# Substitutions in a minibinder against bacterial cobalamin adenosyltransferase

The target is a bacterial cobalamin adenosyltransferase.

Target sequence: MRKTVTQHGIHWEAAHASARGAVKQAEALGIRINVAVCDAAGTPMAFLRMPGAPLHSITIAEDKAYTAAGFGLSTADWDQVVGGNQALRDGLSQRPRLVMLGGGLPVTAEGERIGGIGVSGGSEEEDERCGRAGLAAAGLE

Starting binder sequence: SMTRVERIKAFFDEALEVTAGMTDDAEIQREVQRLAHKYLNDDDDREVGRNLTLFVIEIIKSS

This is the structural model for those sequences.
């Protein structure tokens, strides 16, 4: 019987670089965000808050990162997956920490899922742009 | 060919359709696992596929 597993998670240096890159994009867009990065297990690795970012966006950013890391789907993609299936939408919306609003992105390196990034504070499209810019700044996808 | 998102959507849609009206937990689990193999096999992180499978089963049993 195997007793352990090995899985890779984002290093804090890359997590910080990703978070900083997202903030730089938010500055360029003229919005105020919270950004969170977690590893593949959902453990927090980095968090940055711009002054004046909405209070409730703190946990939304964290939960977007958590959701994207856990399922390997962007939080925007959940709307496509659920579609018009109300039973599925109702069931999923009951789950703690599951966010189906755009702005959460899975983080991969060399084809492996290593974490998630979550951005909240602008529109869903703006939040996603910030997340993608953050990953690009760290040389990640 | 189907994108990963399209495959996951197809998996969820068919799992709910096939198990409609089922009340036996073992039958539900067997059918959902069969569909997970059909749609989620070999393309992605096995942990993610397992999480999606268990998640759908939980939704079906609670509906």
């Amino acid at each position: 019987m195997r007793k352990t597993v090995t899985q890779h998670g984002i290093h804090w240096e890359a997590a910080h670089a990703s978070a900083r890159g997202a903030v730089k994009q938010a500055e360029a867009l003229g919005i105020r965000i919270n950004v969170a990065v977690c590893d593949a297990a959902g453990t927090p690795m980095a968090f940055l808050r711009m002054p004046g970012a909405p209070l409730h966006s703190i946990t939304i950013a964290e939960d977007k990162a958590y959701t994207a890391a856990g399922f390997g789907l962007s939080t925007a993609d959940w709307d496509q997956v659920v579609g018009g299936n109300q039973a599925l939408r109702d069931g999923l919306s009951q789950r703690p920490r599951l966010v189906m609003l755009g702005g959460g992105l899975p983080v991969t390196a060399e084809g492996e899922r290593i974490g998630g990034i979550g951005v909240s504070g602008g529109s869903e499209e703006e939040d996603e742009r910030c997340g993608r810019a953050g990953l690009a700044a760290a040389g990640l996808e | 060919s189907m994108t990963r998102v399209e495959r996951i959507k197809a998996f969820f849609d068919e799992a709910l359709e096939v198990t409609a009206g089922m009340t036996d937990d073992a039958e539900i689990q067997r059918e959902v696992q069969r569909l997970a193999h059909k749609y989620l096999n070999d393309d992605d992180d096995r942990e993610v596929g397992r999480n999606l499978t268990l998640f759908v089963i939980e939704i079906i049993k609670s509906s």

All structures and binding effects described here are calculated, and only experiments could confirm them.

## Helices 1 and 3 and the loop before helix 3

The first variant makes the substitutions E6Q in binder helix 1 and D43A in a loop, where neither original residue has a lasting contact with the target. Predicted binding is unchanged. The new side chains also stay clear of the target, which probably explains the indifference. The starting design remains the parent, the best design so far and the one on which the next variant is built.

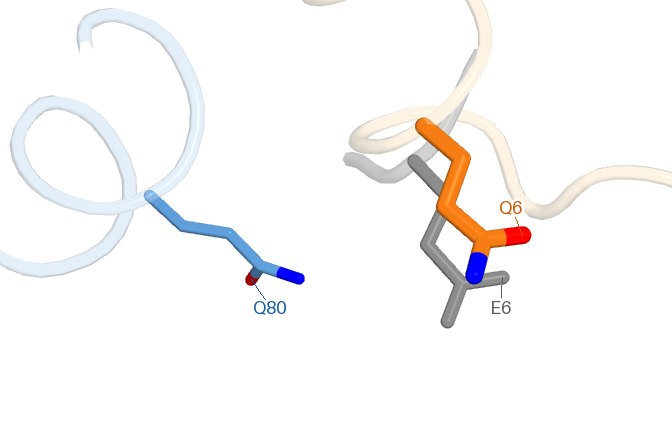
E6Q near target Q80, with the old side chain in gray, the new one in orange and the target in blue. These views use one predicted model apiece and draw its polar contacts as dashes; the text goes by what most predictions agree on, which may be fewer bonds.

R4A removes an arginine that hydrogen-bonds to the backbone of target F71 and G72, while I59V shortens a helix 3 residue resting on target G91 and L92. The pair is predicted to be harmless, and the parent stays. A4 makes no steady contact, and V59 keeps both neighbors and adds target L88. Either the hydrogen bonds matter little or the valine offsets their loss.

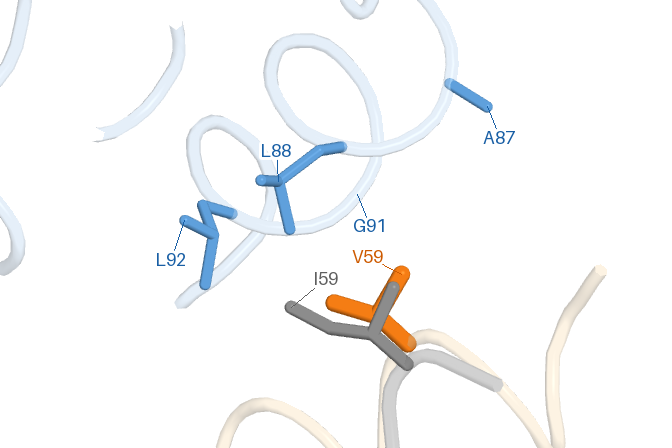
I59V with target A87, L88, G91 and L92.

Next come I8V and K9T. Binder I8 lies against target L73 and V81, and K9 also leans on V81. The variant scores level with the parent and is not kept. Both shorter side chains retain the same partners, so this patch seems able to accept modest trimming.

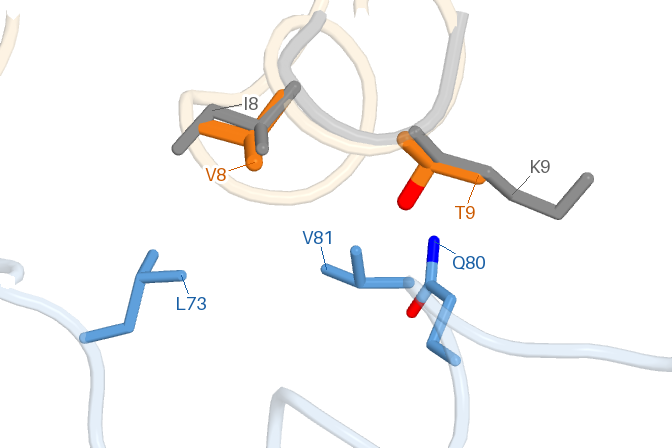
I8V and K9T with target L73, Q80 and V81.

F12H alters a ring nestled among target W78, V81 and L88, and V48E alters a valine lying against target F71 and R113. Predicted binding is greatly reduced, and the variant is dropped. The binder can no longer be placed reliably, so there are no new contacts to read. Burying polar groups at two largely nonpolar contacts is a plausible cost, though either substitution could dominate.

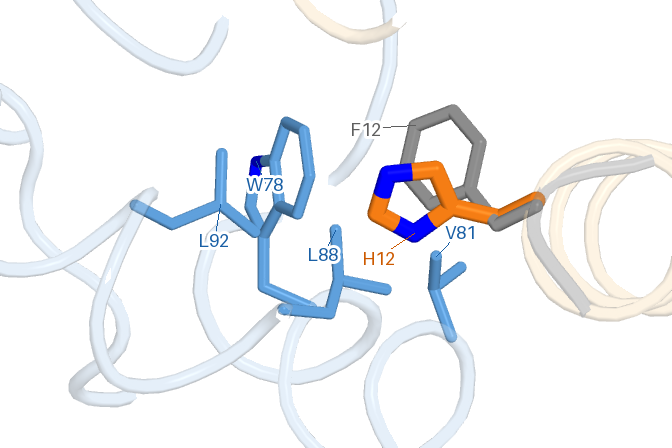
F12H laid onto the parent's pose, with target W78, V81, L88 and L92.

L16M is combined with I59V. In the parent, L16 touches target L88, and I59 sits on target G91 and L92. The modelled interface improves, and this variant becomes the parent. V59 again adds target L88, while M16 only grazes target N85, A87 and L88. The two may fit around L88 more comfortably than their predecessors. Since I59V brought no gain alongside R4A, methionine may contribute, but neither substitution is tested alone.

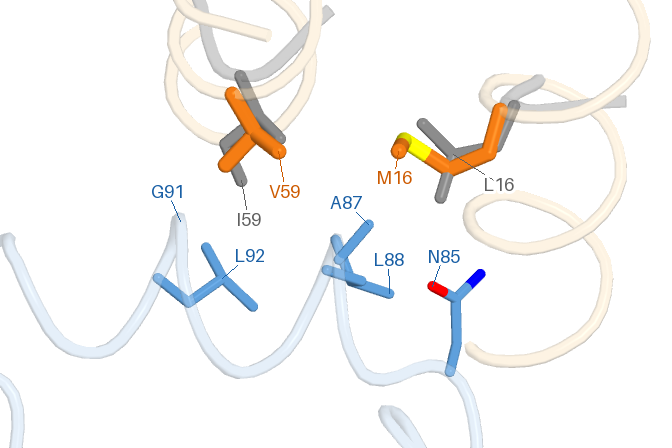
I59V and L16M with target N85, A87, L88, G91 and L92.

## The surfaces around target V81 and F71

F12V takes away the ring that meets target W78, V81 and L88. With it, N51S shortens a residue that hydrogen-bonds to the backbone of target G70 and rests on F71. Predicted binding is essentially unchanged, and neither substitution is kept. V12 reaches only target V81, and S51 just brushes target F71.

The interface also shifts elsewhere. Binder M16 settles on target L88, and binder L52 on target L73 and W78. Meanwhile, binder R4 loses its hydrogen bond to target F71, V48 its packing against that residue, and D45 its salt bridge to target R113. The new nonpolar contacts may compensate for these losses.

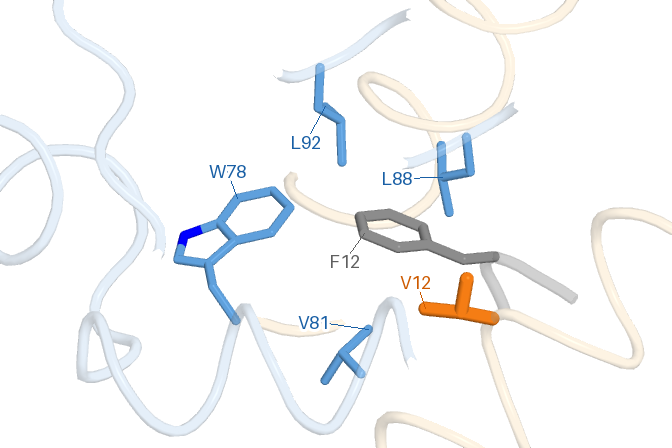
F12V with target W78, V81, L88 and L92.

I8K and K9N change the two binder residues that share target V81, with I8 also covering target L73. The calculation strongly disfavors this variant, which is discarded. No dependable binding geometry emerges. The likeliest cause is a charged lysine facing two aliphatic side chains, although the asparagine may share the blame.

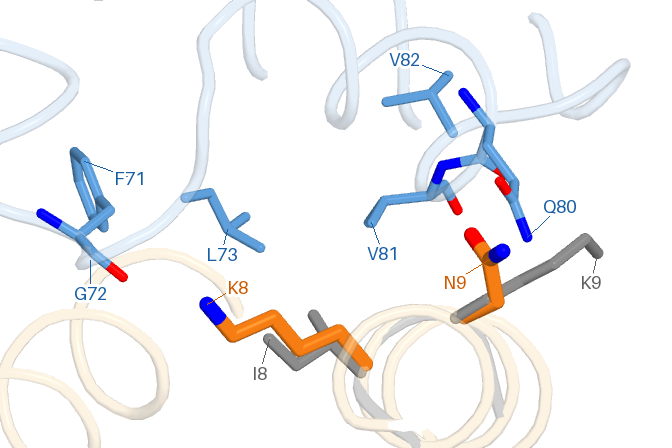
K9N and I8K laid onto the parent's pose, with target F71, G72, L73, Q80, V81 and V82.

V5A trims a valine lying against target D77 and Q80, and E58A removes a salt bridge to target R95. The variant scores below the parent and is set aside. A5 only skims target L73, D77, Q80 and V81, and A58 hardly reaches R95, although binder M16 gains packing against target L88. Looser contact at position 5, the missing charge pair or both could account for the decline.

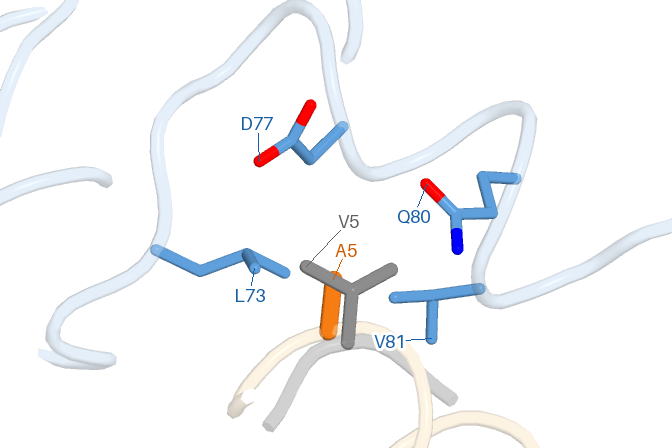
V5A with target L73, D77, Q80 and V81.

V5Y and K9Y put aromatic rings where the binder's valine meets target D77 and Q80 and its lysine meets target V81. The pair is predicted to be harmful and is not retained. Y5 contacts target L73, D77, Q80 and V81 and hydrogen-bonds to D77, while Y9 spreads over target V81, V82 and G83. These broader contacts do not explain the result, and they show that touching more of the target need not improve a prediction.

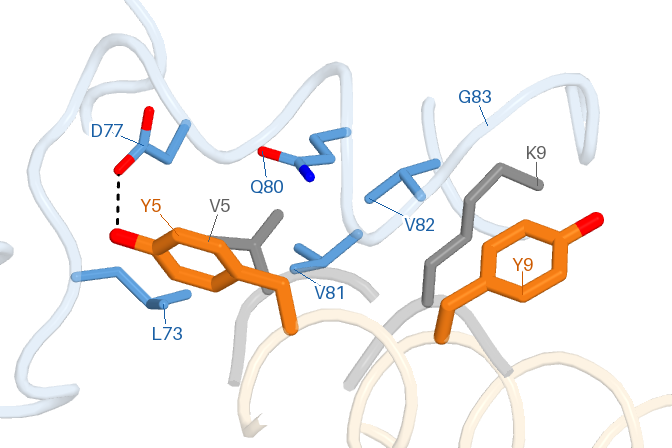
V5Y and K9Y with target L73, D77, Q80, V81, V82 and G83.

On helix 3, V48Y enlarges the residue against target F71 and R113, and F55Y adds a hydroxyl to the ring among target F71, L92, R95 and L98. The calculation has no clear preference, so the parent stands. Y48 extends to target G70 and G72, Y55 keeps the phenylalanine's partners, and binder F12 picks up target V82. There appears to be room for both tyrosines, with no net benefit.

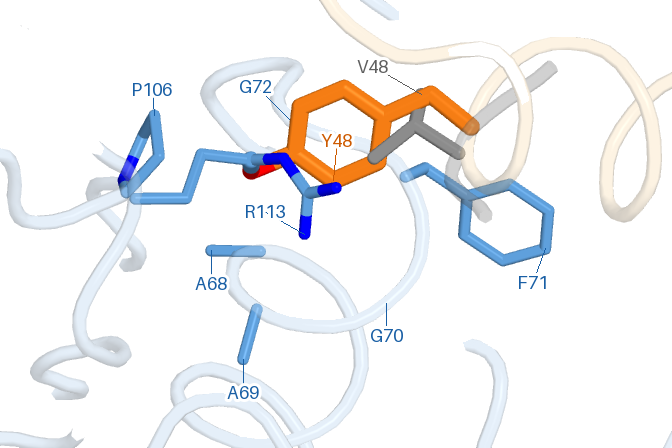
V48Y with target A68, A69, G70, F71, G72, P106 and R113.

## The loop facing target R113

D13T changes a helix 1 aspartate with no regular target partner, and D45I replaces the loop aspartate that forms a salt bridge with target R113. Predicted binding is reduced, and the parent is retained. The binder's placement becomes uncertain. Isoleucine cannot pair with arginine, but that bridge also vanished without penalty in the F12V and N51S variant, so its loss may be only part of the reason.

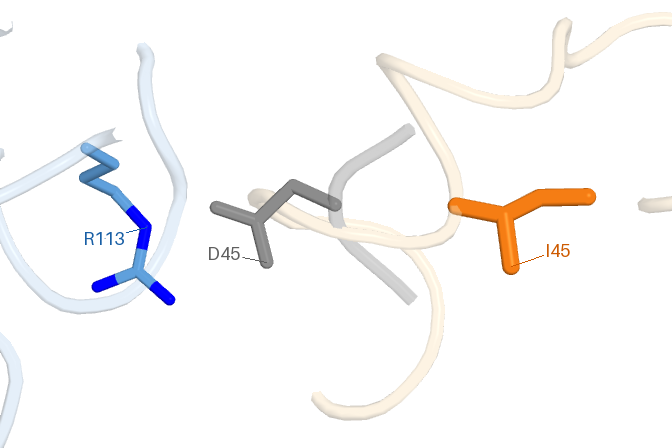
D45I laid onto the parent's pose, with target R113.

D45A removes the same salt bridge, this time with L52I, at a leucine that rests on target F71. This variant also scores below the parent and is dropped, again without a trustworthy model of the complex. Aspartate might help shape the loop leading into helix 3, and a beta-branched isoleucine might suit that helix less well than leucine. The two effects cannot be separated here.

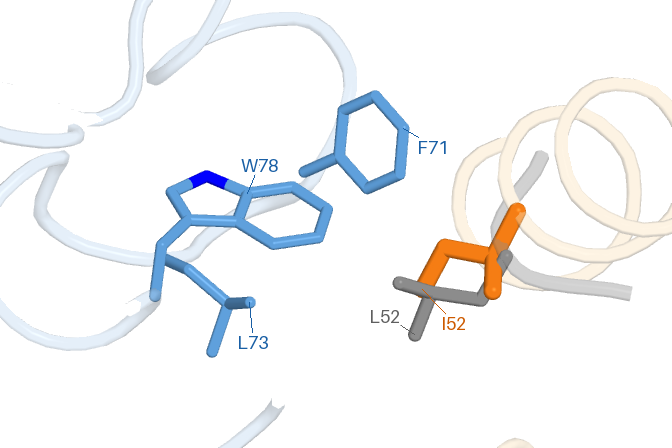
L52I with target F71, L73 and W78.

K9T and D45W change the binder's contacts with target V81 and R113, respectively. The modelled interface deteriorates, so neither is carried forward. W45 finds no stable partner, and T9 only brushes target Q80 and V81. Binder R4 loses its backbone hydrogen bonds and V48 leaves target R113, while M16 gains target N85 and L88 and L52 gains target W78. K9T was tolerated earlier alongside I8V, so suspicion falls on replacing D45, the feature these three loop variants share.

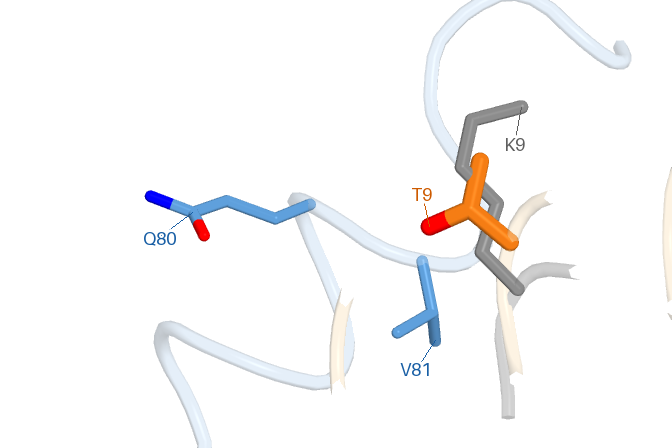
K9T with target Q80 and V81.

## The target surface from N85 to L98

D13N neutralizes the aspartate that has no steady target contact, and F55T replaces the ring lying among target F71, L92, R95 and L98 with a small polar side chain. Predicted binding is greatly improved, and both substitutions pass into the new parent.

N13 forms a hydrogen bond to target N85, while T55 keeps only target F71. Binder F12 now reaches target L92, and M16 rests against target A87. Removing the ring may let helix 1 settle more closely on this stretch of the target, with the new amide supplying a polar anchor. Because the substitutions arrive together, the credit belongs to the pair.

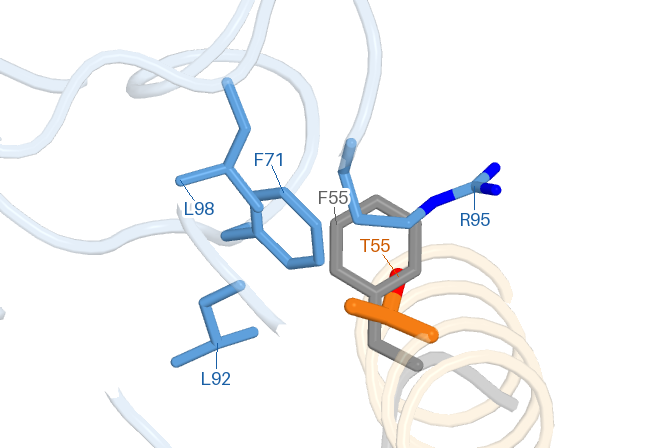
F55T with target F71, L92, R95 and L98.

## The patch at target L73

I8Y puts a ring in place of the isoleucine spanning target L73 and V81, and E47Q neutralizes a glutamate that by now only grazes target R113. The pair is predicted to be harmful and is left behind. Q47 remains a marginal contact. Y8 keeps target L73 but loses V81, and binder R4 loses its hydrogen bond to target F71, suggesting that the ring nudges this end of helix 1 out of place.

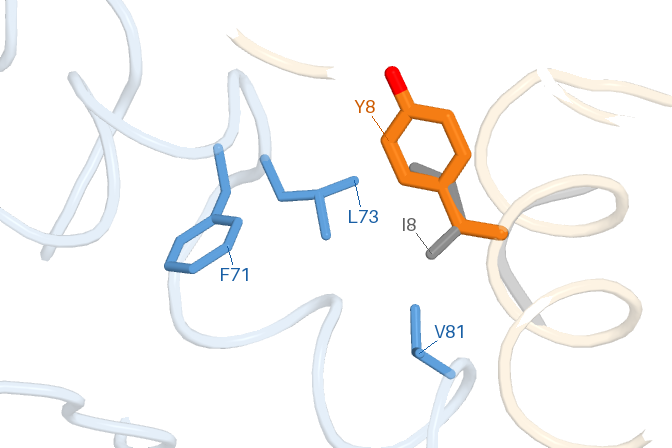
I8Y, from the variant with E47Q, beside target F71, L73 and V81.

The same I8Y substitution over target L73 and V81 is then paired with R50S, at an arginine with no persistent target contact. The variant scores below the parent, which stays. S50 makes no steady contact either, and the same losses recur at binder positions 8 and 4. Seeing this with two different partner substitutions points to tyrosine as the cause, probably because it is too bulky for a site that accepts isoleucine or valine.

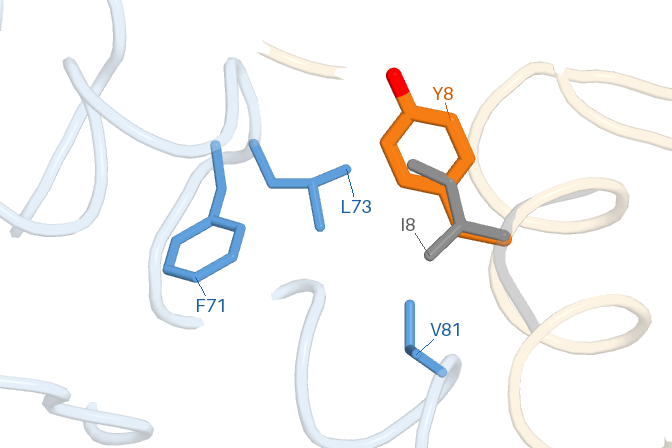
I8Y, from the variant with R50S, beside target F71, L73 and V81.

## Helix 3 along target G70 and R95

N51L replaces the amide that hydrogen-bonds to the backbone of target G70 and lies against F71. Its companion, E58Y, replaces a glutamate that in this parent simply rests against target R95. The calculation disfavors the variant, and it is not kept. L51 touches G70 and F71 but cannot form the hydrogen bond, and Y58 stays on R95. Binder V59 gains target L88, while F12 loses target L92. Leucine may cover a backbone polar group without satisfying it, a cost the smaller serine could have avoided earlier, though the tyrosine may also contribute.

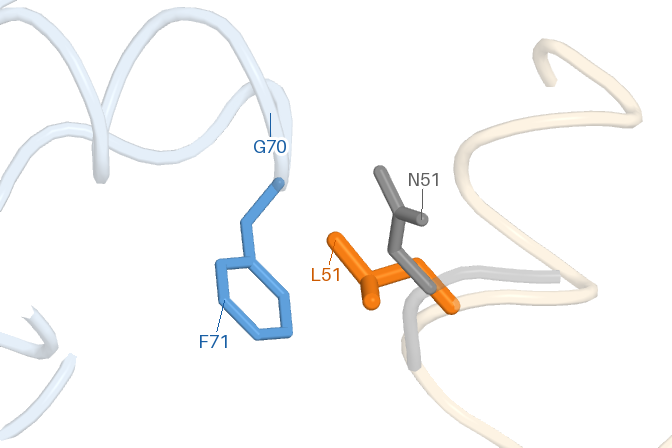
N51L with target G70 and F71.

E58A shortens that same neighbor of target R95, and S63R changes the binder's terminal serine, which has no steady partner. Predicted binding is unchanged, and the parent is retained. A58 still lies against R95, and R63 finds no lasting contact. The charge at position 58 thus looks dispensable here, hinting that V5A drove the earlier decline with E58A, although that was in a different parent.

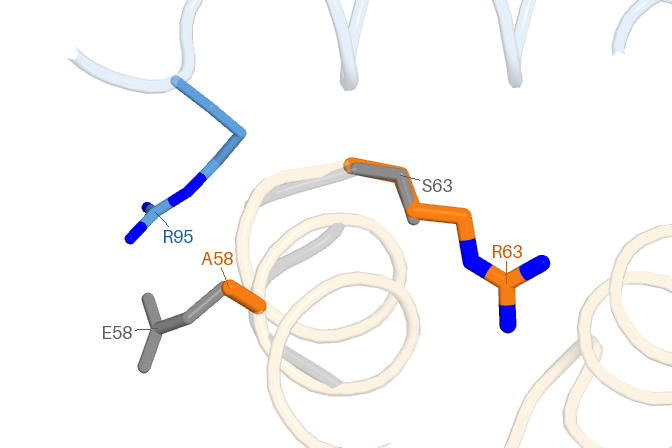
E58A and S63R with target R95.

## The whole interface

The best design is the one reached with D13N and F55T, which also carries L16M and I59V. It scores far above the starting binder, and its interface is predicted with confidence.

Final binder sequence: SMTRVERIKAFFNEAMEVTAGMTDDAEIQREVQRLAHKYLNDDDDREVGRNLTLTVIEVIKSS

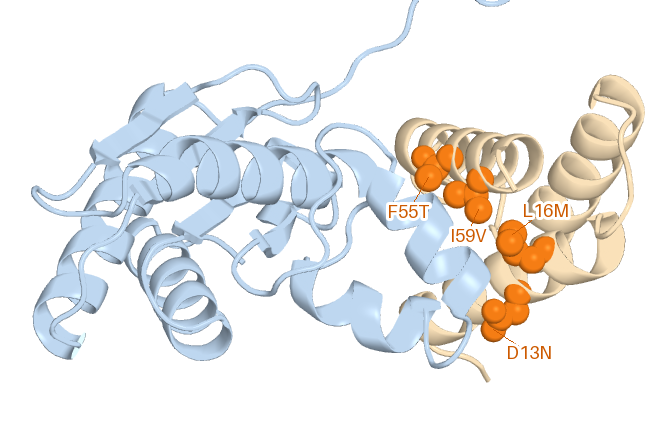
The final complex, with the target in pale blue, the binder in pale orange and the side chains that differ from the start as orange spheres.

The predictions favor a largely nonpolar face on helix 1. Binder position 8 suits a compact aliphatic residue, isoleucine or valine, against target L73 and V81. F12 covers target W78, V81, L88 and L92, although valine is tolerated there with repacking, and M16 meets target A87 and L88. Valine is the best-supported choice at position 5, and position 9 accepts lysine or threonine.

On helix 3, the calculation favors a small threonine at position 55 together with an asparagine at helix 1 position 13 that can hydrogen-bond to target N85. Binder V48, N51, L52 and T55 gather around target F71, and V59 fits against target G91 and L92. The loop aspartate at position 45, facing target R113, is worth keeping, whereas the charges at positions 4 and 58 appear negotiable.

The predictions disfavor variants with lysine or tyrosine at position 8, polar residues at both 12 and 48, tyrosines at both 5 and 9, alanines at both 5 and 58, leucine at 51 with tyrosine at 58, or any tested replacement of D45. Most of these rest on paired substitutions, but overall the modelled interface rewards side chains that fit closely more than larger ones that touch more of the target.